Side-chain replacements in a nanobody modelled against shikimate kinase

The target was shikimate kinase from an unclassified Flavobacterium, possibly one domain of it: MKKIVLLGYMGCGKSTIAKSLSQKKQIPFIDLDEYIEEKAKLSVKAIFEQLGEIKFRKMEHEAFVELLQLNQSIIIGLGGGTPCYANNHELLKGENVEAIYLKASIATLFSRLSPNKSKRPLIAHMNDEQMKEFIAMHLFERSYFYNQATYVVSVDERTIEQTVVDIEAVLA

The starting binder was this nanobody (VHH): QVQLVESGGGLVQAGGSLRLSCAASGSISSFSFIGWYRQAPGKQRELVAAIFDSGIINYADSVKGRFTLSRDNAKNTVYLQMNSLKPEDTAVYYCNVLRAGSYWGQGTQVTVSS

In silico complex, binder last:
């Protein structure tokens, strides 16, 4: 049973890509944060606020392990921070796990995040220059963990359909 | 927790039709996936038809044009209309839902005689 794991920085297009890949491969897609929210009956934001980050990261790790153990093929979309905590990056290398880092340039990430920055607490208050600098530093801090994925697929100047074809090529 | 109950299986002659039902004990409106799988003796379980998170319905090539998946969200029920049945459609058919877990029905036997 194959587990396809998609990861990347916020704004990389993971959810849209995962939904398209899911339809094309006829493999169900689960977003890890949404899975956690449904189990907890709380948003991720509410979990952080009411239970704290340590509790969230434990819930995140347990949910990721649970999904990797399902007796069916699935596509799992990780939160941007998921690989970076609780040694989750080591789970990317498991048997029957195909982990793909959806890599976007700072320019691509900025262009995709800027229109809706108010919905993301980390960047909601930033001007354009602050936002680009934050993305660059934050991505640098996370790059070690993202690069633990088996494959890297660029999303720069690619349509969703082209990215899905690229993903299929590395899984072949 | 979601409980799923399949019904509508049975014995049918080749060329015949059956309609499978999968009744869910809870709401299916926030699902990430609803699907029908089948498993023939000595074979791996395979996806037959599904509603994906996008809302799009896909079918396995072997059943395309013969099977139709539909749902009634008010009744929390998913249907698989199976027409022009062939002996190779003989299998146990399972309903599966992904929502805070993976939930499977008990299976319903479909037997297509030649």
């Amino acid at each position: 049973m194959k587990k396809i794991v998609l990861l990347g920085y916020m704004g990389c297009g993971k959810s849209t890509i995962a939904k398209s890949l899911s339809q094309k491969k006829q493999i169900p897609f689960i977003d890890l944060d949404e899975y956690i929210e449904e189990k907890a009956k709380l948003s991720v934001k509410a979990i952080f606020e009411q239970l704290g980050e340590i509790k969230f990261r434990k819930m995140e790790h347990e949910a990721f392990v649970e999904l990797l153990q399902l007796n069916q093929s699935i596509i799992i979309g990780l939160g941007g921070g998921t690989p970076c905590y609780a040694n989750n990056h080591e789970l990317l290398k498991g048997e029957n796990v195909e982990a793909i880092y959806l890599k976007a340039s700072i320019a691509t990430l900025f262009s995709r995040l800027s229109p809706n920055k108010s919905k993301r607490p980390l960047i909601a208050h930033m001007n354009d220059e602050q936002m680009k600098e934050f993305i660059a530093m934050h991505l640098f801090e996370r790059s070690y963990f993202y690069n633990q994925a088996t494959y890297v697929v660029s999303v720069d100047e690619r349509t969703i359909e082209q990215t899905v074809v690229d993903i299929e090529a590395v899984l072949a | 927790q979601v409980q799923l109950v399949e019904s509508g299986g049975g014995l049918v002659q080749a060329g015949g039709s059956l309609r499978l039902s999968c009744a869910a004990s809870g709401s299916i409106s926030s699902f990430s996936f609803i699907g029908w799988y089948r498993q023939a003796p000595g074979k791996q379980r395979e996806l037959v038809a599904a509603i994906f998170d996008s809302g799009i319905i896909n079918y396995a090539d072997s059943v395309k044009g013969r099977f139709t998946l539909s749902r009634d969200n008010a009744k929390n029920t998913v249907y698989l209309q199976m027409n022009s049945l062939k002996p190779e459609d003989t299998a146990v058919y399972y309903c599966n839902v992904l929502r805070a877990g993976s939930y499977w029905g008990q299976g319903t036997q479909v037997t297509v005689s030649s």

Numbering is sequential along each chain, not by an antibody scheme. The nanobody's CDR2 lay by a target helix bearing Lys19, Ser22 and Gln23, and by the following loop at Gln26. CDR1 met the target's Pro28, while CDR3 spanned its strand residue Ile30, helical Glu38 and loop residues Leu70 and Gln72. All structures were computer models, and all effects on binding were predicted from them, not measured. Each design was compared with its parent, the best design up to that point.

1. The first change to the binder was p.Ser102Thr, in CDR3, and the predicted outcome for binding was a steep decline. Ser102 had rested against the target's Leu70 and hydrogen-bonded to Gln72, but the variant could not be placed reliably. Threonine retains the hydroxyl, so that bond offered no obvious explanation.

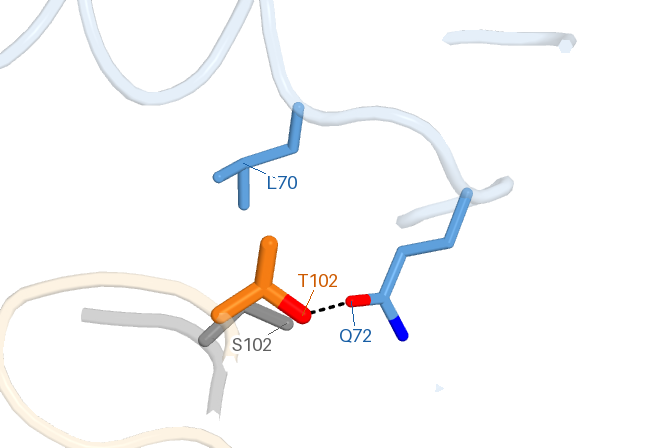
Close-up of p.Ser102Thr by target Leu70 and Gln72, with the old side chain gray, the new one orange and target residues blue. Dashes in these pictures mark polar contacts in a single prediction; some don't hold up in repeat predictions, and the text doesn't count them.

2. For p.Asp53Tyr, in CDR2, predicted binding was about steady. A salt bridge to the target's Lys19 gave way to ring packing against that lysine, and binder Arg45 gained a hydrogen bond to the backbone of target Asn71. The charge pair seemed replaceable, but without a gain the parent stayed.

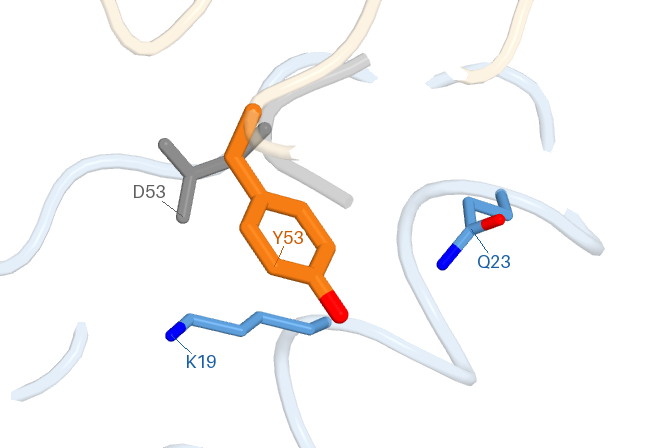
The p.Asp53Tyr replacement with target Lys19 and Gln23.

3. With p.Asn96Leu, the binder was expected to bind far less avidly. This CDR3 asparagine had hydrogen-bonded to the target's Gln72, which a leucine side chain cannot do. That loss may have mattered, although no trustworthy complex emerged to inspect.

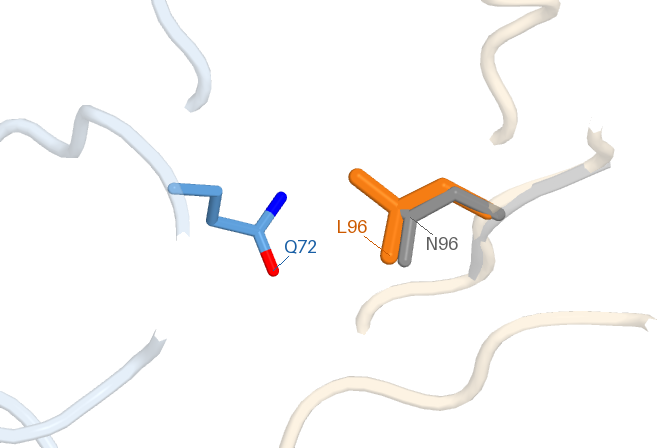
The p.Asn96Leu variant laid onto the parent's pose, by target Gln72.

4. In the variant combining p.Ser32Phe and p.Ser102Trp, the binder's modelled hold was much weaker. Ser32, in CDR1, had only grazed the target's Phe29, while Ser102 had met its Leu70 and Gln72. The large rings may have been hard to accommodate, but the binding mode was uncertain and neither was tested alone.

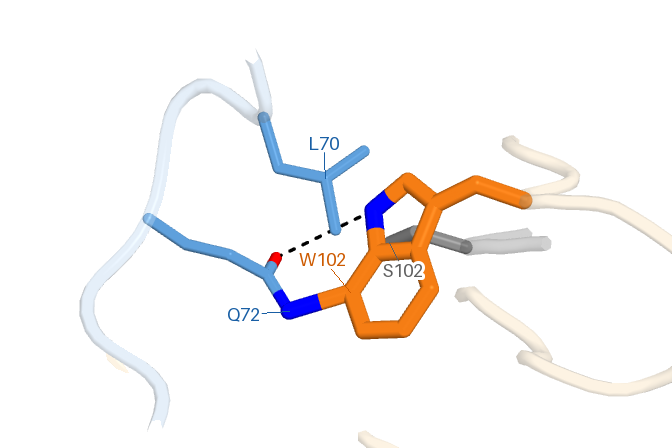
The p.Ser102Trp replacement with target Leu70 and Gln72.

5. Next came p.Tyr59Leu, beside the binder's Asn58 in CDR2, and the predicted outcome was a large decline, with no dependable placement. Tyr59 had hydrogen-bonded to the target's Gln26 through its own backbone, which leucine shares, so the contact did not explain the result.

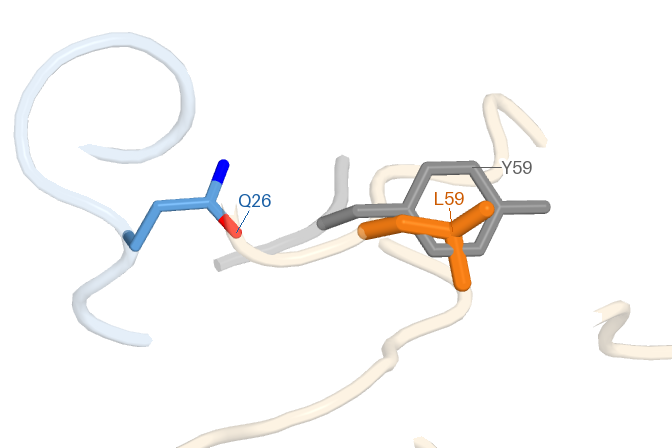
The p.Tyr59Leu replacement with target Gln26.

6. For p.Phe52Leu, computed binding was far lower, and the model settled on no convincing arrangement. The CDR2 ring had lain across the target's Ser22, Gln23 and Gln26. Leucine is also hydrophobic, but perhaps lacked the broad, flat face to cover that surface.

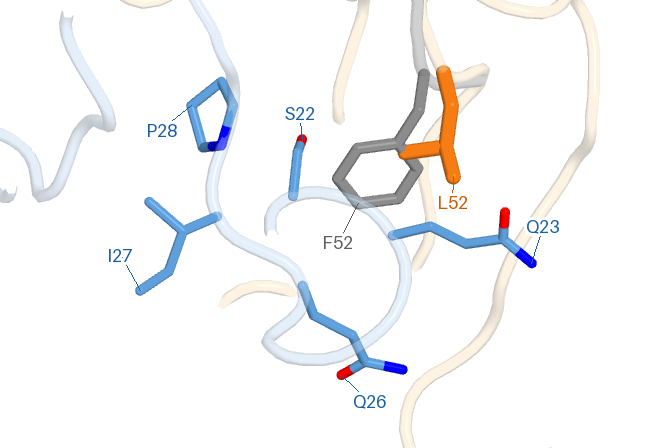
The p.Phe52Leu variant laid onto the parent's pose, by target Ser22, Gln23, Gln26, Ile27 and Pro28.

7. With p.Phe33His, the binder was predicted to bind much less avidly. Phe33, in CDR1, had sat against the target's Pro28, and proline rings are good partners for aromatics. The smaller, more polar imidazole plausibly served less well, though the variant's position was unresolved.

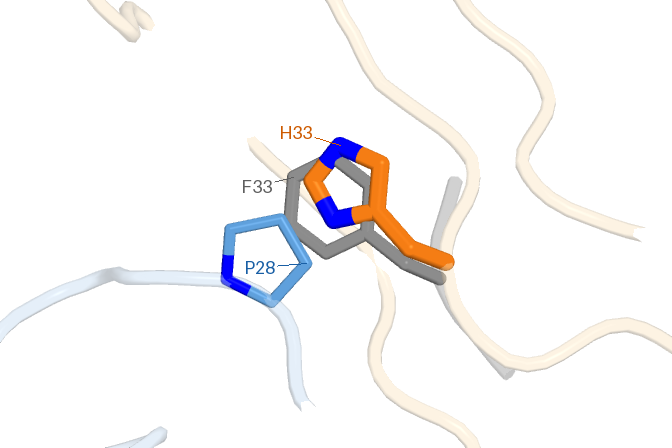
The p.Phe33His replacement with target Pro28.

8. In the p.Asn96Ser variant, the predicted hold was far weaker, again without a reliable complex. Serine can hydrogen-bond, but may have been too short to reach the target's Gln72. Taken with the leucine result, this suggested that the position needed both polarity and reach.

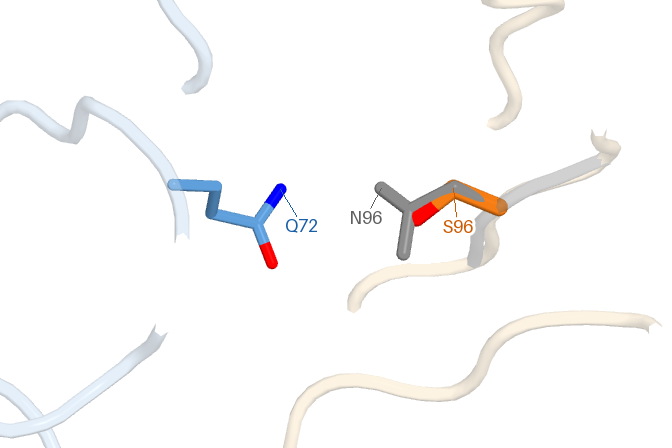
The p.Asn96Ser variant laid onto the parent's pose, by target Gln72.

9. Another CDR2 change was p.Ser54Asp, and the predicted outcome was an improvement. Serine had hardly reached the target's Gln23, whereas the carboxylate, a good acceptor for an amide, hydrogen-bonded to it. Binder Arg45 also bonded to the backbone of target Asn71, and the backbone of binder Gly101 to target Tyr35. These gains apparently outweighed losing the binder's Asp53 salt bridge to Lys19 and its Asn58 bond to Gln23. This design became the parent.

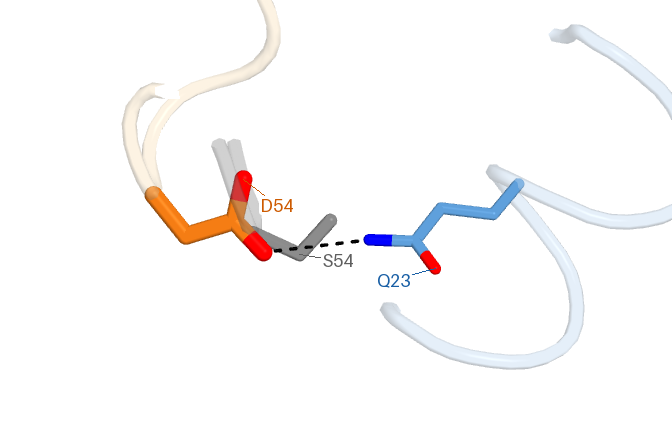
The p.Ser54Asp replacement with target Gln23.

10. For p.Ala100Arg, in CDR3, predicted binding was much lower. Alanine had fitted against the target's Glu38 and Lys39, but arginine only brushed Tyr35 and Glu38 and formed no salt bridge. The nanobody shifted, and its Phe52 left the target's Ser22. Nearby acids were seemingly not enough to seat the longer side chain.

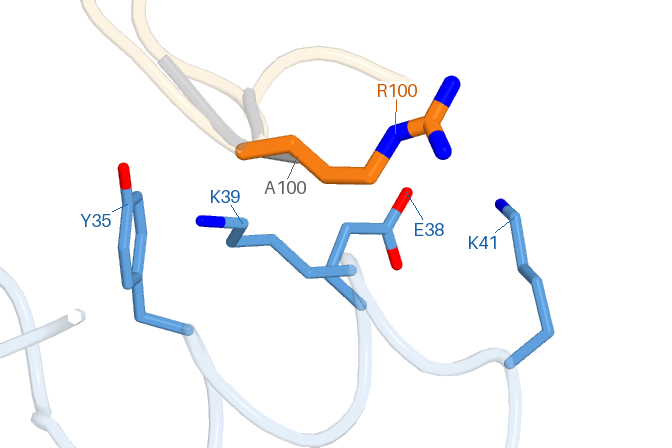
The p.Ala100Arg replacement with target Tyr35, Glu38, Lys39 and Lys41.

11. With p.Ala100Arg and p.Ser102Ile together, the binder was expected to bind more avidly. Arg100 now formed salt bridges with the target's Glu34, Glu37 and Glu38. Ile102 gave up serine's bond to target Gln72 and nestled against Ile30, Tyr35 and Leu70, while binder Tyr37 picked up a hydrogen bond to Gln72. Since arginine alone had fared badly, isoleucine made the difference in this background, perhaps by anchoring CDR3 so that the charges could pair. It was never tested without the arginine. Both replacements were carried forward.

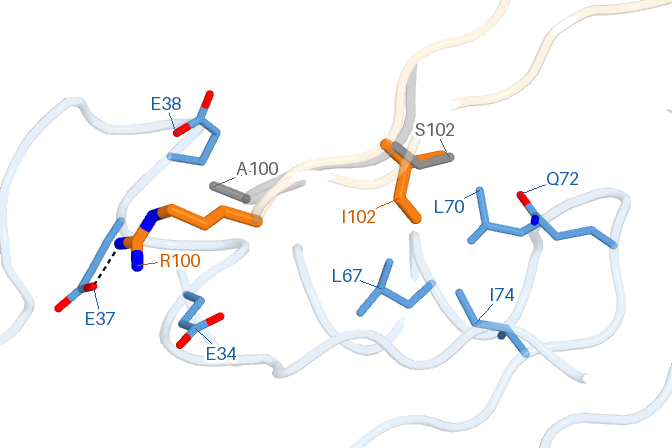
The p.Ala100Arg and p.Ser102Ile replacements, with the old binder laid onto the new pose, by target Glu34, Glu37, Glu38, Leu67, Leu70, Gln72 and Ile74.

12. In the p.Leu98Ile variant, the modelled hold was stronger. This CDR3 leucine had pressed against the target's Ile30, yet isoleucine only skimmed Pro28, Phe29 and Ile30, so direct contact did not explain the gain. Binder Tyr103 newly leaned on target Glu38, suggesting that the β-branched residue altered how the loop sat. This became the parent.

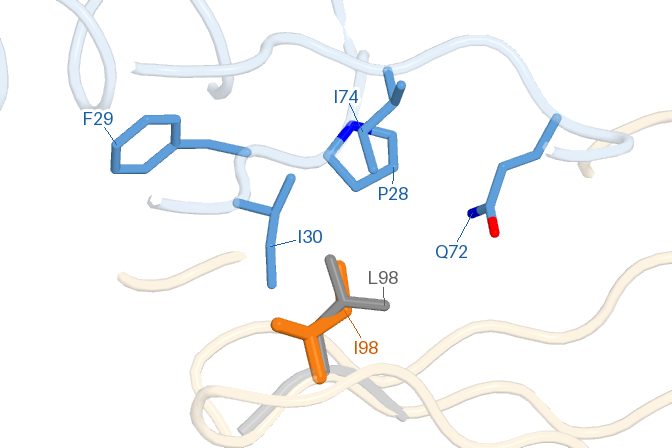
The p.Leu98Ile replacement with target Pro28, Phe29, Ile30, Gln72 and Ile74.

13. The binder then received p.Ile102Tyr, and the predicted outcome was a sharp decline. In this parent, Ile102 rested on the target's Ile30, and tyrosine extended that contact to Tyr35, Leu67 and Leu70. However, binder Phe52 came away from target Pro28, and binder Tyr103 lost its packing against Glu38. The bulkier ring may have won local contact at the expense of the wider fit.

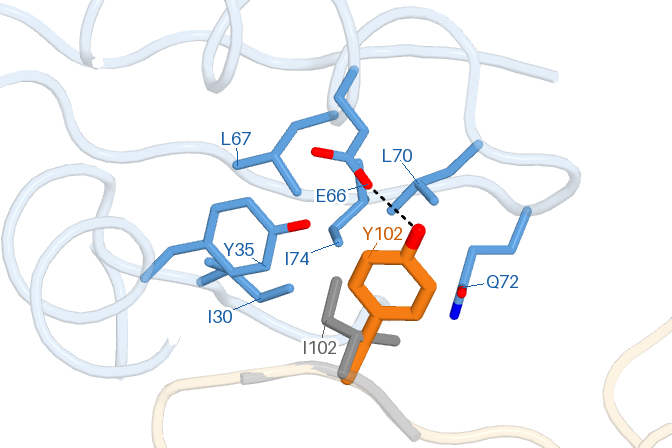
The p.Ile102Tyr replacement with target Ile30, Tyr35, Glu66, Leu67, Leu70, Gln72 and Ile74.

14. For p.Phe33Tyr with p.Tyr103His, computed binding was far lower. Tyr33 kept the contact with the target's Pro28. In CDR3, Tyr103 had both lain against and hydrogen-bonded to target Glu38, whereas histidine found no lasting partner, and binder Arg100 also lost its packing there. That pointed toward position 103, but the replacements were not separated.

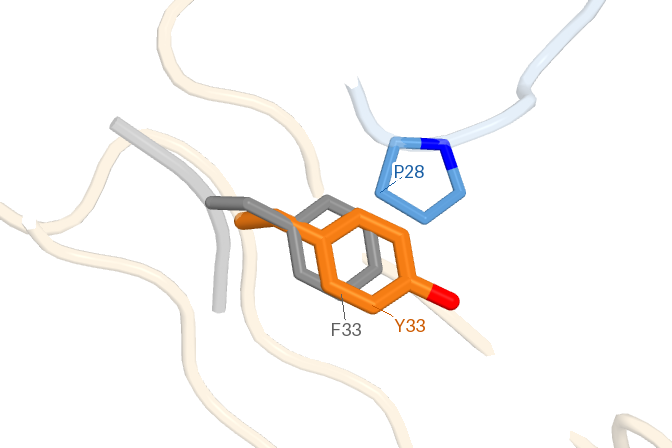
The p.Phe33Tyr replacement with target Pro28.

15. With p.Phe52Tyr and p.Gly101His, the binder was expected to bind much less avidly. Phe52 had covered the target's Ser22, Gln26, Ile27 and Pro28, but tyrosine retained only Gln26. In CDR3, histidine lay against target Tyr35, Glu38 and Lys39, where glycine had made little contact, while binder Arg100 lost its salt bridge to Glu34. Either the added hydroxyl or crowding in the loop could have been responsible.

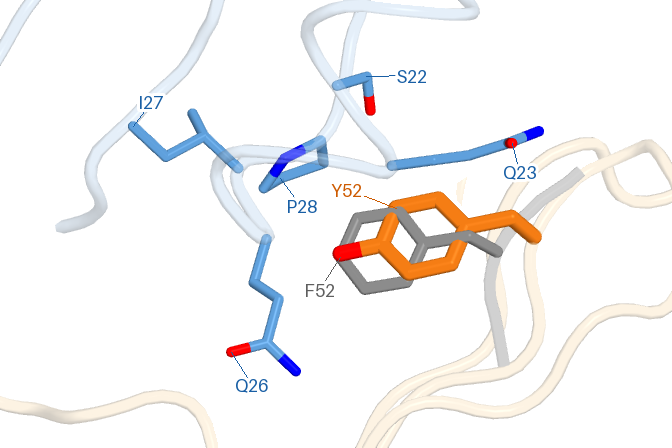
The p.Phe52Tyr replacement with target Ser22, Gln23, Gln26, Ile27 and Pro28.

16. In the variant carrying p.Asn58Asp and p.Gly101Arg, the predicted hold was far weaker, and no credible complex was found. Asn58, in CDR2, had lain against the target's Gln26 and hydrogen-bonded to it. Aspartate removed a side-chain donor and added charge, while arginine put bulk in place of glycine. Their effects could not be told apart.

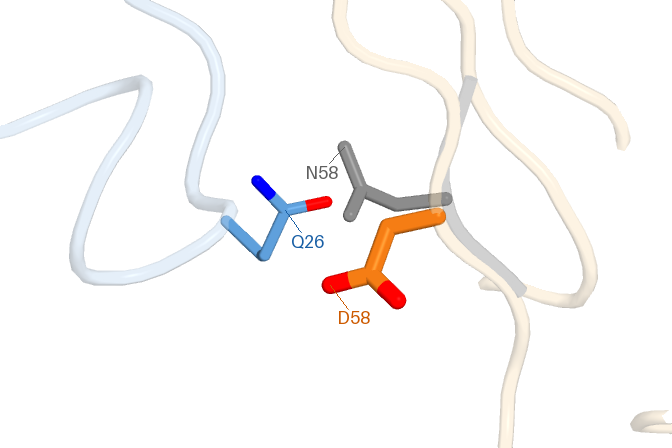
The p.Asn58Asp variant laid onto the parent's pose, by target Gln26.

The best design overall was design 12, carrying p.Ser54Asp, p.Leu98Ile, p.Ala100Arg and p.Ser102Ile. It was predicted to bind far better than the starting nanobody, with a confidently modelled interface.

Its sequence was: QVQLVESGGGLVQAGGSLRLSCAASGSISSFSFIGWYRQAPGKQRELVAAIFDDGIINYADSVKGRFTLSRDNAKNTVYLQMNSLKPEDTAVYYCNVIRRGIYWGQGTQVTVSS

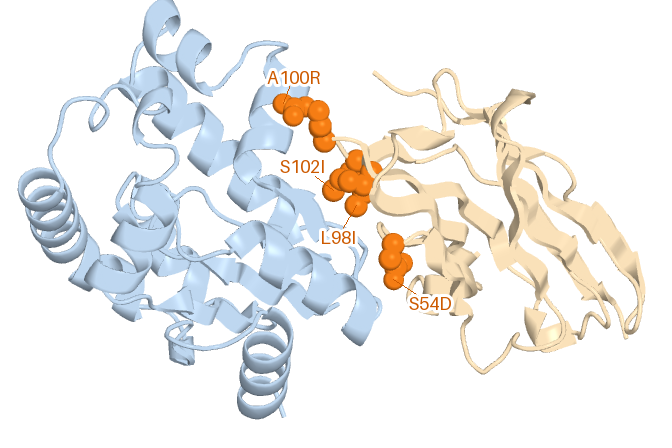
The whole final complex, with the target pale blue, the binder pale orange and side chains that differ from the start as orange spheres.

Against this target, the predictions favored phenylalanines at binder positions 33 and 52, covering the target's surface from Ser22 to Pro28. They favored polar partners for its glutamines: binder Asp54 by Gln23, Asn58 at Gln26, and Asn96 and Tyr37 at Gln72. In CDR3, they favored Ile98, a compact hydrophobic Ile102 against target Ile30, and Arg100 against the acidic helix at Glu34, Glu37 and Glu38, where Tyr103 also sat.

They disfavored arginine at binder position 100 without Ile102, threonine or tyrosine at 102, leucine or serine at 96, leucine at 52 or 59, and histidine at 33. Replacing the binder's Gly101 or Tyr103 also looked risky, although only in paired changes. A salt bridge to the target's Lys19 appeared dispensable, and extra local contact was no guarantee of a better predicted fit.